The target was a bacterial lipoyl-binding domain-containing protein, possibly represented here by a single domain.

Target sequence: MSEQIELQTSGNMWKVLVKVGDTVTQGQDLFIMEVMKMEVPHQAGISGTVVEVNVKEGEEGLDAGMIAIVIE

Starting nanobody (numbered sequentially, not by an antibody scheme): QVQLQESGGGLVQAGGSLRLSCAASGYTSGIDLMGWYRQAPGKEREFVAAINRDGNTLYADSVKGRFTISRDNAKNTVYLQMNSLKPEDTAVYYCAAWRFRPEFDSYWGQGTQVTVSS

The two are predicted to dock like this:
Amino acid sequence: MSEQIELQTSGNMWKVLVKVGDTVTQGQDLFIMEVMKMEVPHQAGISGTVVEVNVKEGEEGLDAGMIAIVIE
Amino acid sequence: QVQLQESGGGLVQAGGSLRLSCAASGYTSGIDLMGWYRQAPGKEREFVAAINRDGNTLYADSVKGRFTISRDNAKNTVYLQMNSLKPEDTAVYYCAAWRFRPEFDSYWGQGTQVTVSS
């Protein structure tokens, strides 16, 4: 089973909480976007292993719909 | 360390209104973001609305214009006013809270059922 975590909003990457190889559980926060002074946490929808992290802390101007993290 | 208690759920007719409350208790110092998520049977949990300490808000597109989130920082309580309810809004509604400093923590309530009948 695999899940691709898309950015829900356009904005800046404030914190990335996981790295490739980490085991995550369903509902676990993976990263936090900053959108016009608003913090937006994004969660895993499944349990699994992080196999891709396509975002970096401090990265600006990211677009909604971009695939940030892949969990298998 | 932090407990979230939801209230205000129930059964309501389509077109009606409900007001949800969620009170945080315990070690509440530093709680920043608070919000609401919902989960319908057979579906993934989805974001509904969030509000930070400064009063900035974010809403899911499906609820914009119908739901209003608000917060009483002195009471560590977040509210969700739900108007123009539709059967599609039927779900268990979960309160969530985040502390970002000095370390990241998140907390979730047990959920309150909202049922919208046609």

None of these binders was made or assayed, so every structure and every effect on binding is a computed prediction.

## Mutant 1: N52L

The replacement N52L, in CDR2 of the starting design, reduced predicted binding. N52 had formed a hydrogen bond to the backbone of target K37 and rested against target M38. Leucine is similar in size but lacks the amide needed for that bond, which may be why the mutant could not be placed reliably on the target. The starting design remained the baseline.

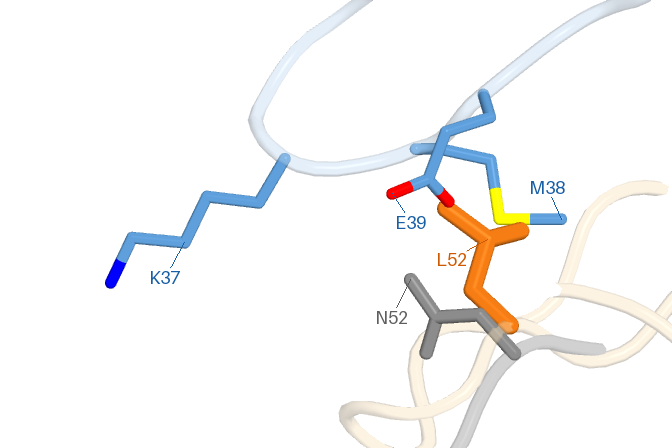
N52L is overlaid on the earlier design's pose near target K37, M38 and E39, with the old side chain gray, the new one orange and target residues blue. Each close-up shows one of several predicted models, with close polar atoms joined by dashes; the text follows the consensus of the predictions, so the two can differ.

## Mutant 2: A50L

With A50L in CDR2, the modelled interface improved. Alanine had only grazed target M38, whereas the longer leucine reached target V40, plausibly filling unused space with a hydrophobic contact. Elsewhere, binder L33 gained a contact with target E39, and binder D32 no longer lay close to that like-charged residue. This mutant became the baseline.

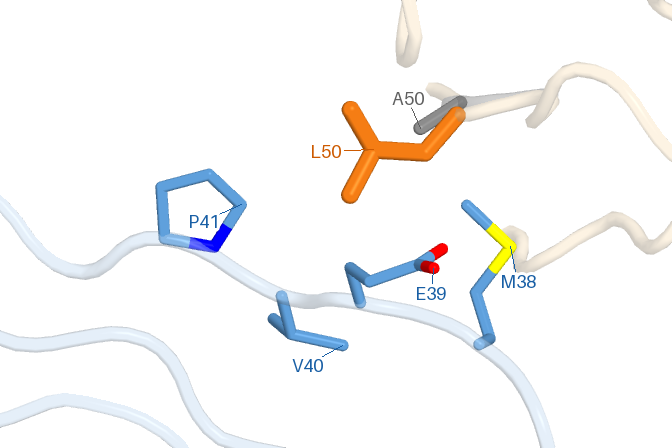
A50L is shown with target M38, E39, V40 and P41.

## Mutant 3: F100I

Computed binding went down with F100I in CDR3. The phenylalanine had spanned target W14, I32 and E39, but isoleucine retained only W14. A new contact between binder R101 and W14 did not make up the difference. The broad ring apparently covered this surface better than a shorter, branched chain, and F100 was kept.

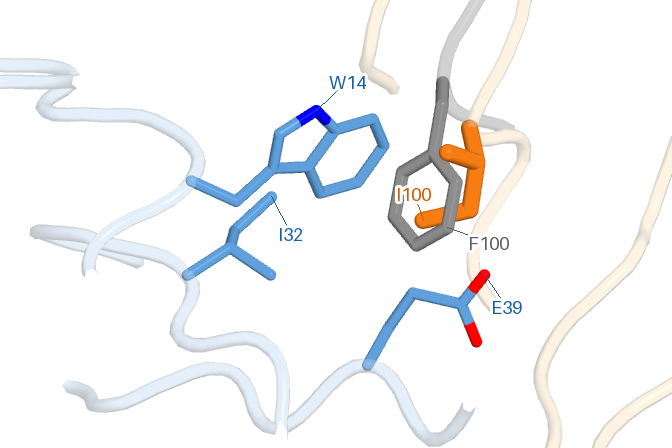
F100I is shown beside target W14, I32 and E39.

## Mutant 4: L58I

Predicted binding was essentially unchanged by L58I in CDR2. Both isomers lay against target M38 and V40, suggesting that this hydrophobic patch was indifferent to where the side chain branched. Binder L33 lost its contact with target E39 at no evident cost. The baseline retained L58.

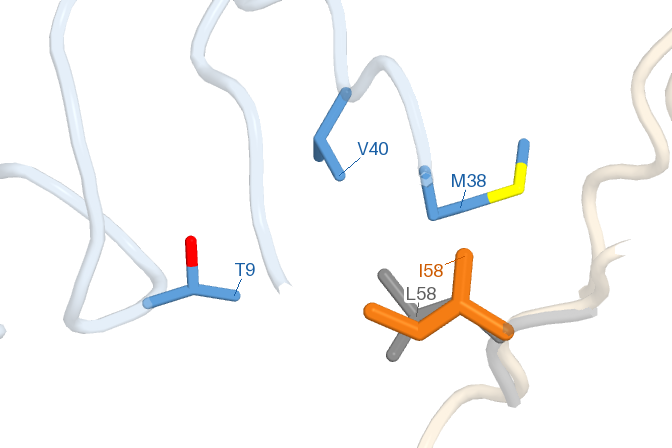
L58I appears with target T9, M38 and V40.

## Mutant 5: L33H

The modelled interface deteriorated sharply with L33H in CDR1. L33 had nestled against target M38, E39 and P41, and the histidine mutant had no dependable binding geometry. A flat, polar imidazole was probably a poor substitute for an aliphatic group beside methionine and proline. The replacement was discarded.

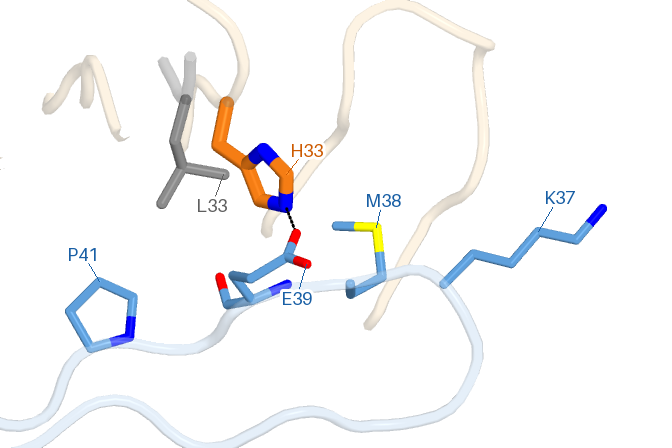
L33H is shown among target K37, M38, E39 and P41.

## Mutant 6: W98I

W98I, in CDR3, was expected to reduce affinity greatly. The tryptophan had both hydrogen-bonded to target D29 and leaned on target P41, roles suited to an indole with its NH donor and large nonpolar face. Isoleucine preserved the hydrophobicity but neither the donor nor the ring, and the mutant's position on the target was uncertain. W98 stayed.

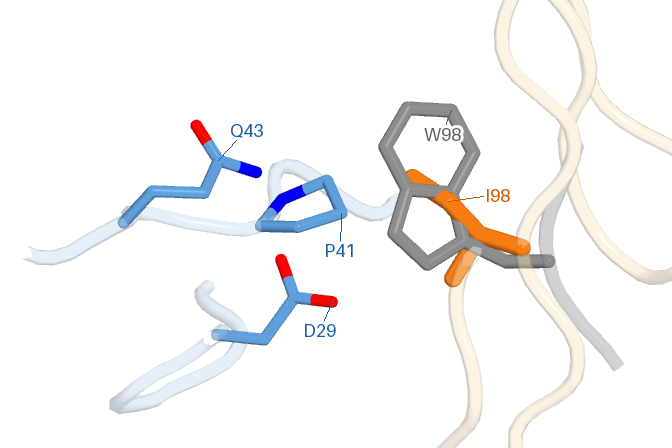
W98I is overlaid on the earlier design's pose, with target D29, P41 and Q43.

## Mutant 7: L58V

Shortening binder residue 58 with L58V left computed binding about level. Valine still touched target M38 but no longer reached target V40. That second contact therefore seemed dispensable, perhaps because binder L50 also covered V40. The baseline was not altered.

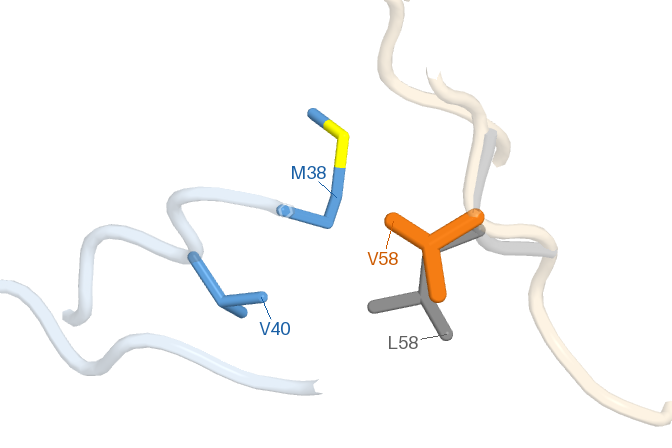
L58V is drawn next to target M38 and V40.

## Mutant 8: W98E

Predicted binding was greatly reduced by W98E. No reliable complex emerged to replace the one in which W98 engaged target D29 and P41. Glutamate would put a negative charge near D29, normally unable to donate a hydrogen bond, and would offer P41 little surface. Since uncharged isoleucine had also fared badly, loss of the indole was a likelier common cause than repulsion alone. Tryptophan was again retained.

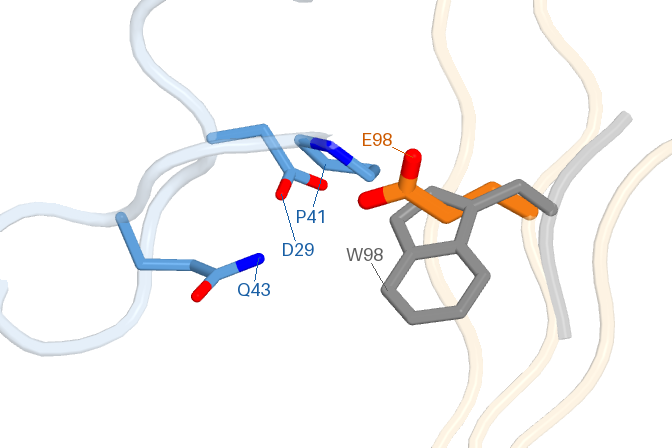
W98E is superimposed on the earlier design's pose near target D29, P41 and Q43.

## Mutant 9: T57S

The CDR2 replacement T57S made no appreciable difference to the modelled interface. Threonine and serine each only brushed target M38, so the deleted methyl group had apparently contributed little. The baseline kept T57.

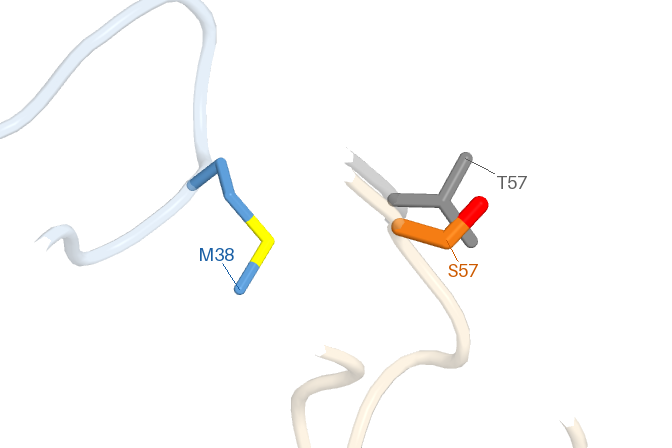
T57S is shown with target M38.

## Mutant 10: N56R

With N56R in CDR2, computed binding went down. In the baseline, N56 formed a hydrogen bond to the backbone of target K37, whereas arginine merely lay against that residue. A short amide seemed better matched to this backbone than a long chain, which also brought positive charge toward a lysine. The replacement was not adopted.

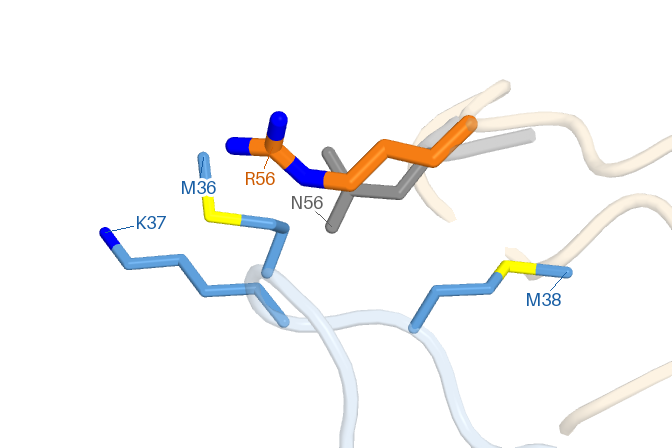
N56R appears beside target M36, K37 and M38.

## Mutant 11: L50F

Enlarging binder residue 50 with L50F was expected to reduce affinity. Leucine had contacted target V40, while phenylalanine touched M38 and P41 as well. The added contacts did not explain the decline, although a rigid ring may have crowded a space that leucine fitted comfortably. L50 remained in the baseline.

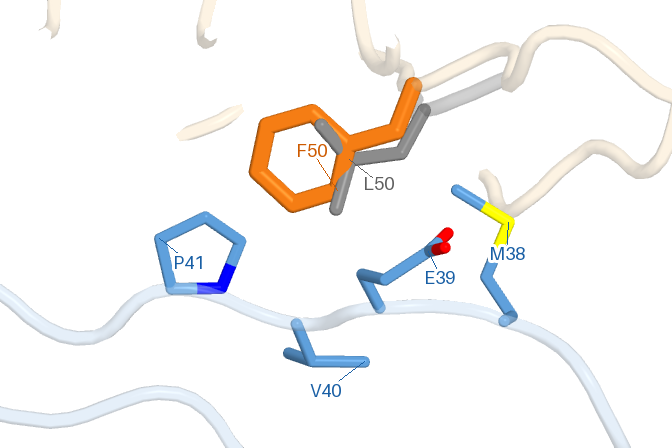
L50F is drawn with target M38, E39, V40 and P41.

## Mutant 12: I51F

Predicted binding was improved by I51F in CDR2. Residue 51 made only glancing contact with target M38 before and after, so the differences lay elsewhere. Binder framework residues R45 and F47 gained backbone hydrogen bonds to target Q8, F47 also settled against Q8, and binder L58 lost its contact with target V40. The larger side chain may have acted indirectly by adjusting how the nanobody sat on the target. This mutant, carrying A50L and I51F, became the baseline.

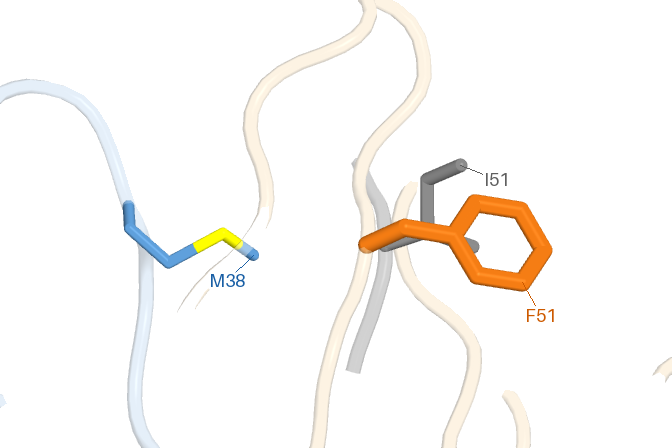
I51F is shown with target M38.

## Mutant 13: N52L

When N52L was introduced into the updated baseline, the modelled interface deteriorated severely. N52 now formed a hydrogen bond to target E39, in addition to its bond to the K37 backbone and its contact with M38. The leucine mutant once more lacked a credible pose. The penalty exceeded that in mutant 1, consistent with the amide having taken on a further polar partner, and N52 was kept.

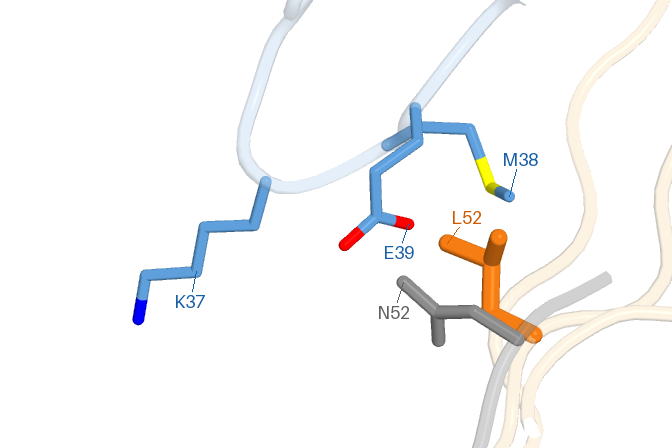
N52L is overlaid on the earlier design's pose beside target K37, M38 and E39.

## Mutant 14: L58I

Repeating L58I on this baseline left predicted binding about the same. Leucine had touched only target M38, whereas isoleucine contacted V35, M38 and V40. As with the earlier replacements here, the extent of packing seemed to matter little among aliphatic side chains. L58 was left in place.

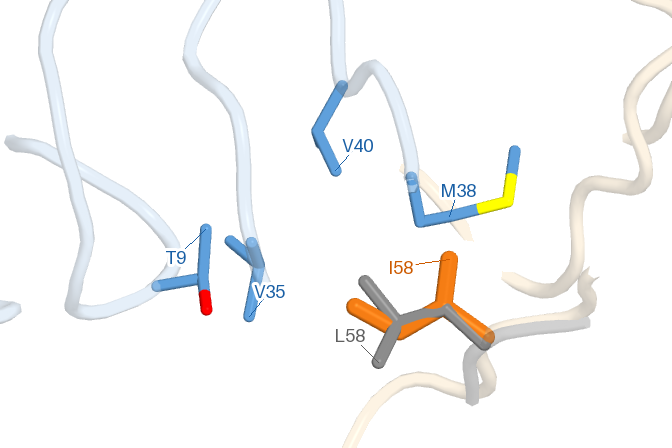
L58I is shown among target T9, V35, M38 and V40.

## Mutant 15: F104I

Computed binding went up with F104I in CDR3. Phenylalanine had rested on target L17, D29 and I32. Isoleucine kept the hydrophobic partners L17 and I32 and exchanged D29 for K15. A compact side chain may have fitted better here, perhaps using the aliphatic stem of the lysine while moving nonpolar bulk away from the aspartate. The same substitution had been unfavorable at binder position 100, showing how much its effect depended on the site. F104I joined A50L and I51F in the baseline.

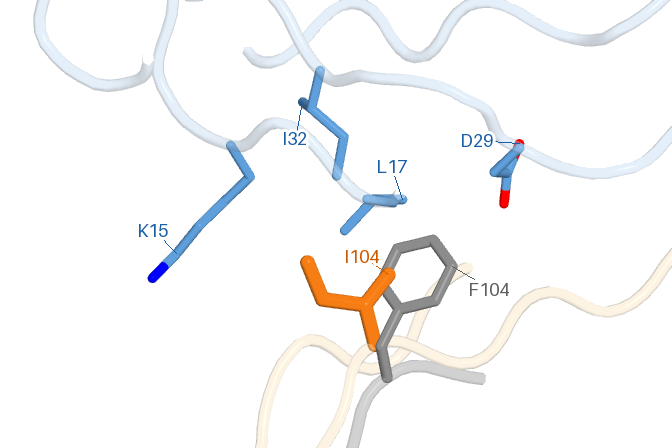
F104I is drawn with target K15, L17, D29 and I32.

## Mutant 16: L33K

The CDR1 replacement L33K was expected to reduce affinity substantially. Leucine had contacted target E39 and P41. Lysine touched M38 and E39, and formed both a salt bridge with E39 and a hydrogen bond to its backbone, but gave up P41. Meanwhile, binder N52 lost its hydrogen bonds to target K37 and E39, and binder S106 lost its bond to target D29. The new ion pair thus appeared to come at the expense of the established interface. Together with L33H, this suggested a need for nonpolar packing at position 33, and leucine was retained.

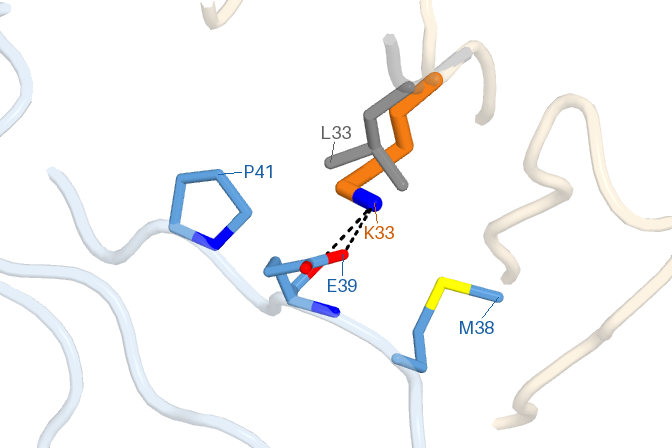
L33K appears with target M38, E39 and P41.

## Mutant 17: L50F

Returning to L50F on the current baseline sent computed binding steeply down. Phenylalanine again extended the contact from target V40 to M38 and P41, and binder Y37 gained a hydrogen bond to target Q43. These gains did not account for the result, and excess bulk remained only a plausible explanation. Leucine, which had outperformed both alanine and phenylalanine, was kept.

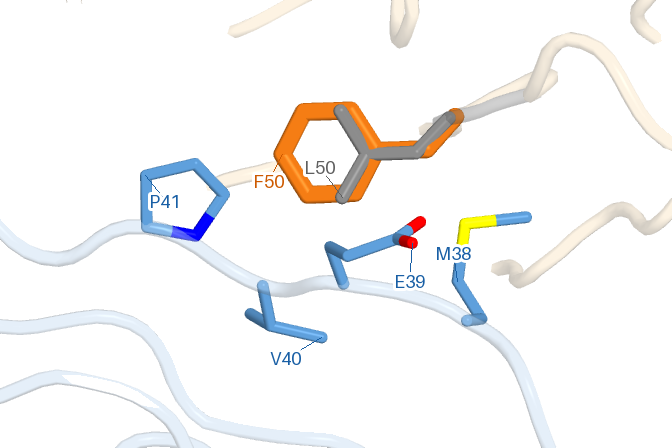
L50F is shown beside target M38, E39, V40 and P41.

## Mutant 18: T57W

Predicted binding was practically unchanged by T57W. Despite its size, tryptophan only skimmed target M38, as threonine had, while binder F100 lost its contact with target I32. Tolerance of both serine and tryptophan suggested that side chain 57 pointed away from the interface. The baseline stood.

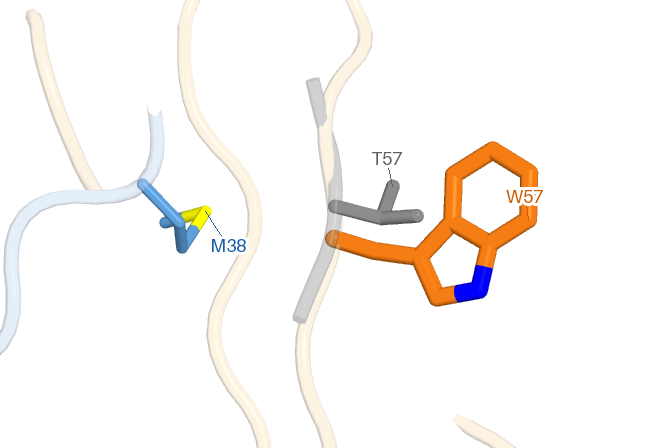
T57W is drawn with target M38.

## Final design and target preferences

The best design was mutant 15, which combined A50L, I51F and F104I. Its predicted binding was greatly improved over the start, and its interface was modelled with confidence.

Final nanobody: QVQLQESGGGLVQAGGSLRLSCAASGYTSGIDLMGWYRQAPGKEREFVALFNRDGNTLYADSVKGRFTISRDNAKNTVYLQMNSLKPEDTAVYYCAAWRFRPEIDSYWGQGTQVTVSS

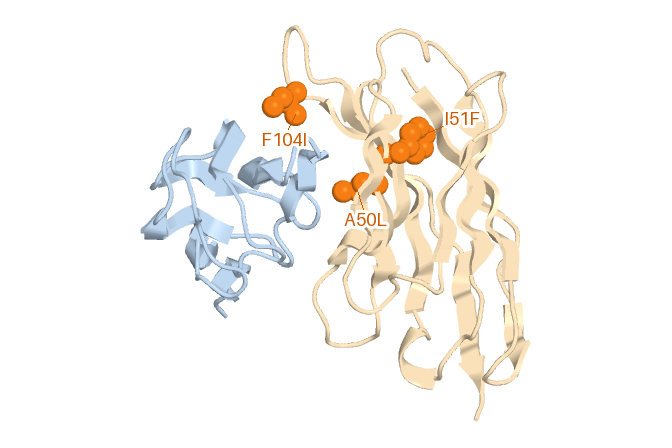
The whole final complex is shown with the target pale blue, the binder pale orange and the side chains that differ from the start as orange spheres.

Along target residues K37 to P41, the predictions favored short polar side chains alongside medium-sized aliphatic ones. Binder N52 hydrogen-bonded to the K37 backbone and E39, and asparagine was preferred to arginine at binder position 56. Leucine suited binder position 33, against target E39 and P41, and position 50, against target V40.

In CDR3, the predictions favored tryptophan at position 98 for target D29 and P41, phenylalanine at 100 for target W14, I32 and E39, and the smaller isoleucine at 104 for target K15, L17 and I32. Phenylalanine was preferred at binder position 51, probably indirectly, along with framework contacts from R45 and F47 to target Q8. Binder S106 also bonded to target D29, and Y37 and W108 lay against target Q43, although none of these three was varied. Binder position 57 accepted both small and large side chains, and 58 accepted each aliphatic residue tried.

The predictions disfavored removing the amide at binder position 52 or the rings at 98 and 100, placing polar or charged residues at 33, and enlarging 50 to phenylalanine. Extra contacts, even a salt bridge, did not by themselves improve computed binding, and well-fitted side chains that preserved the existing hydrogen bonds generally fared better.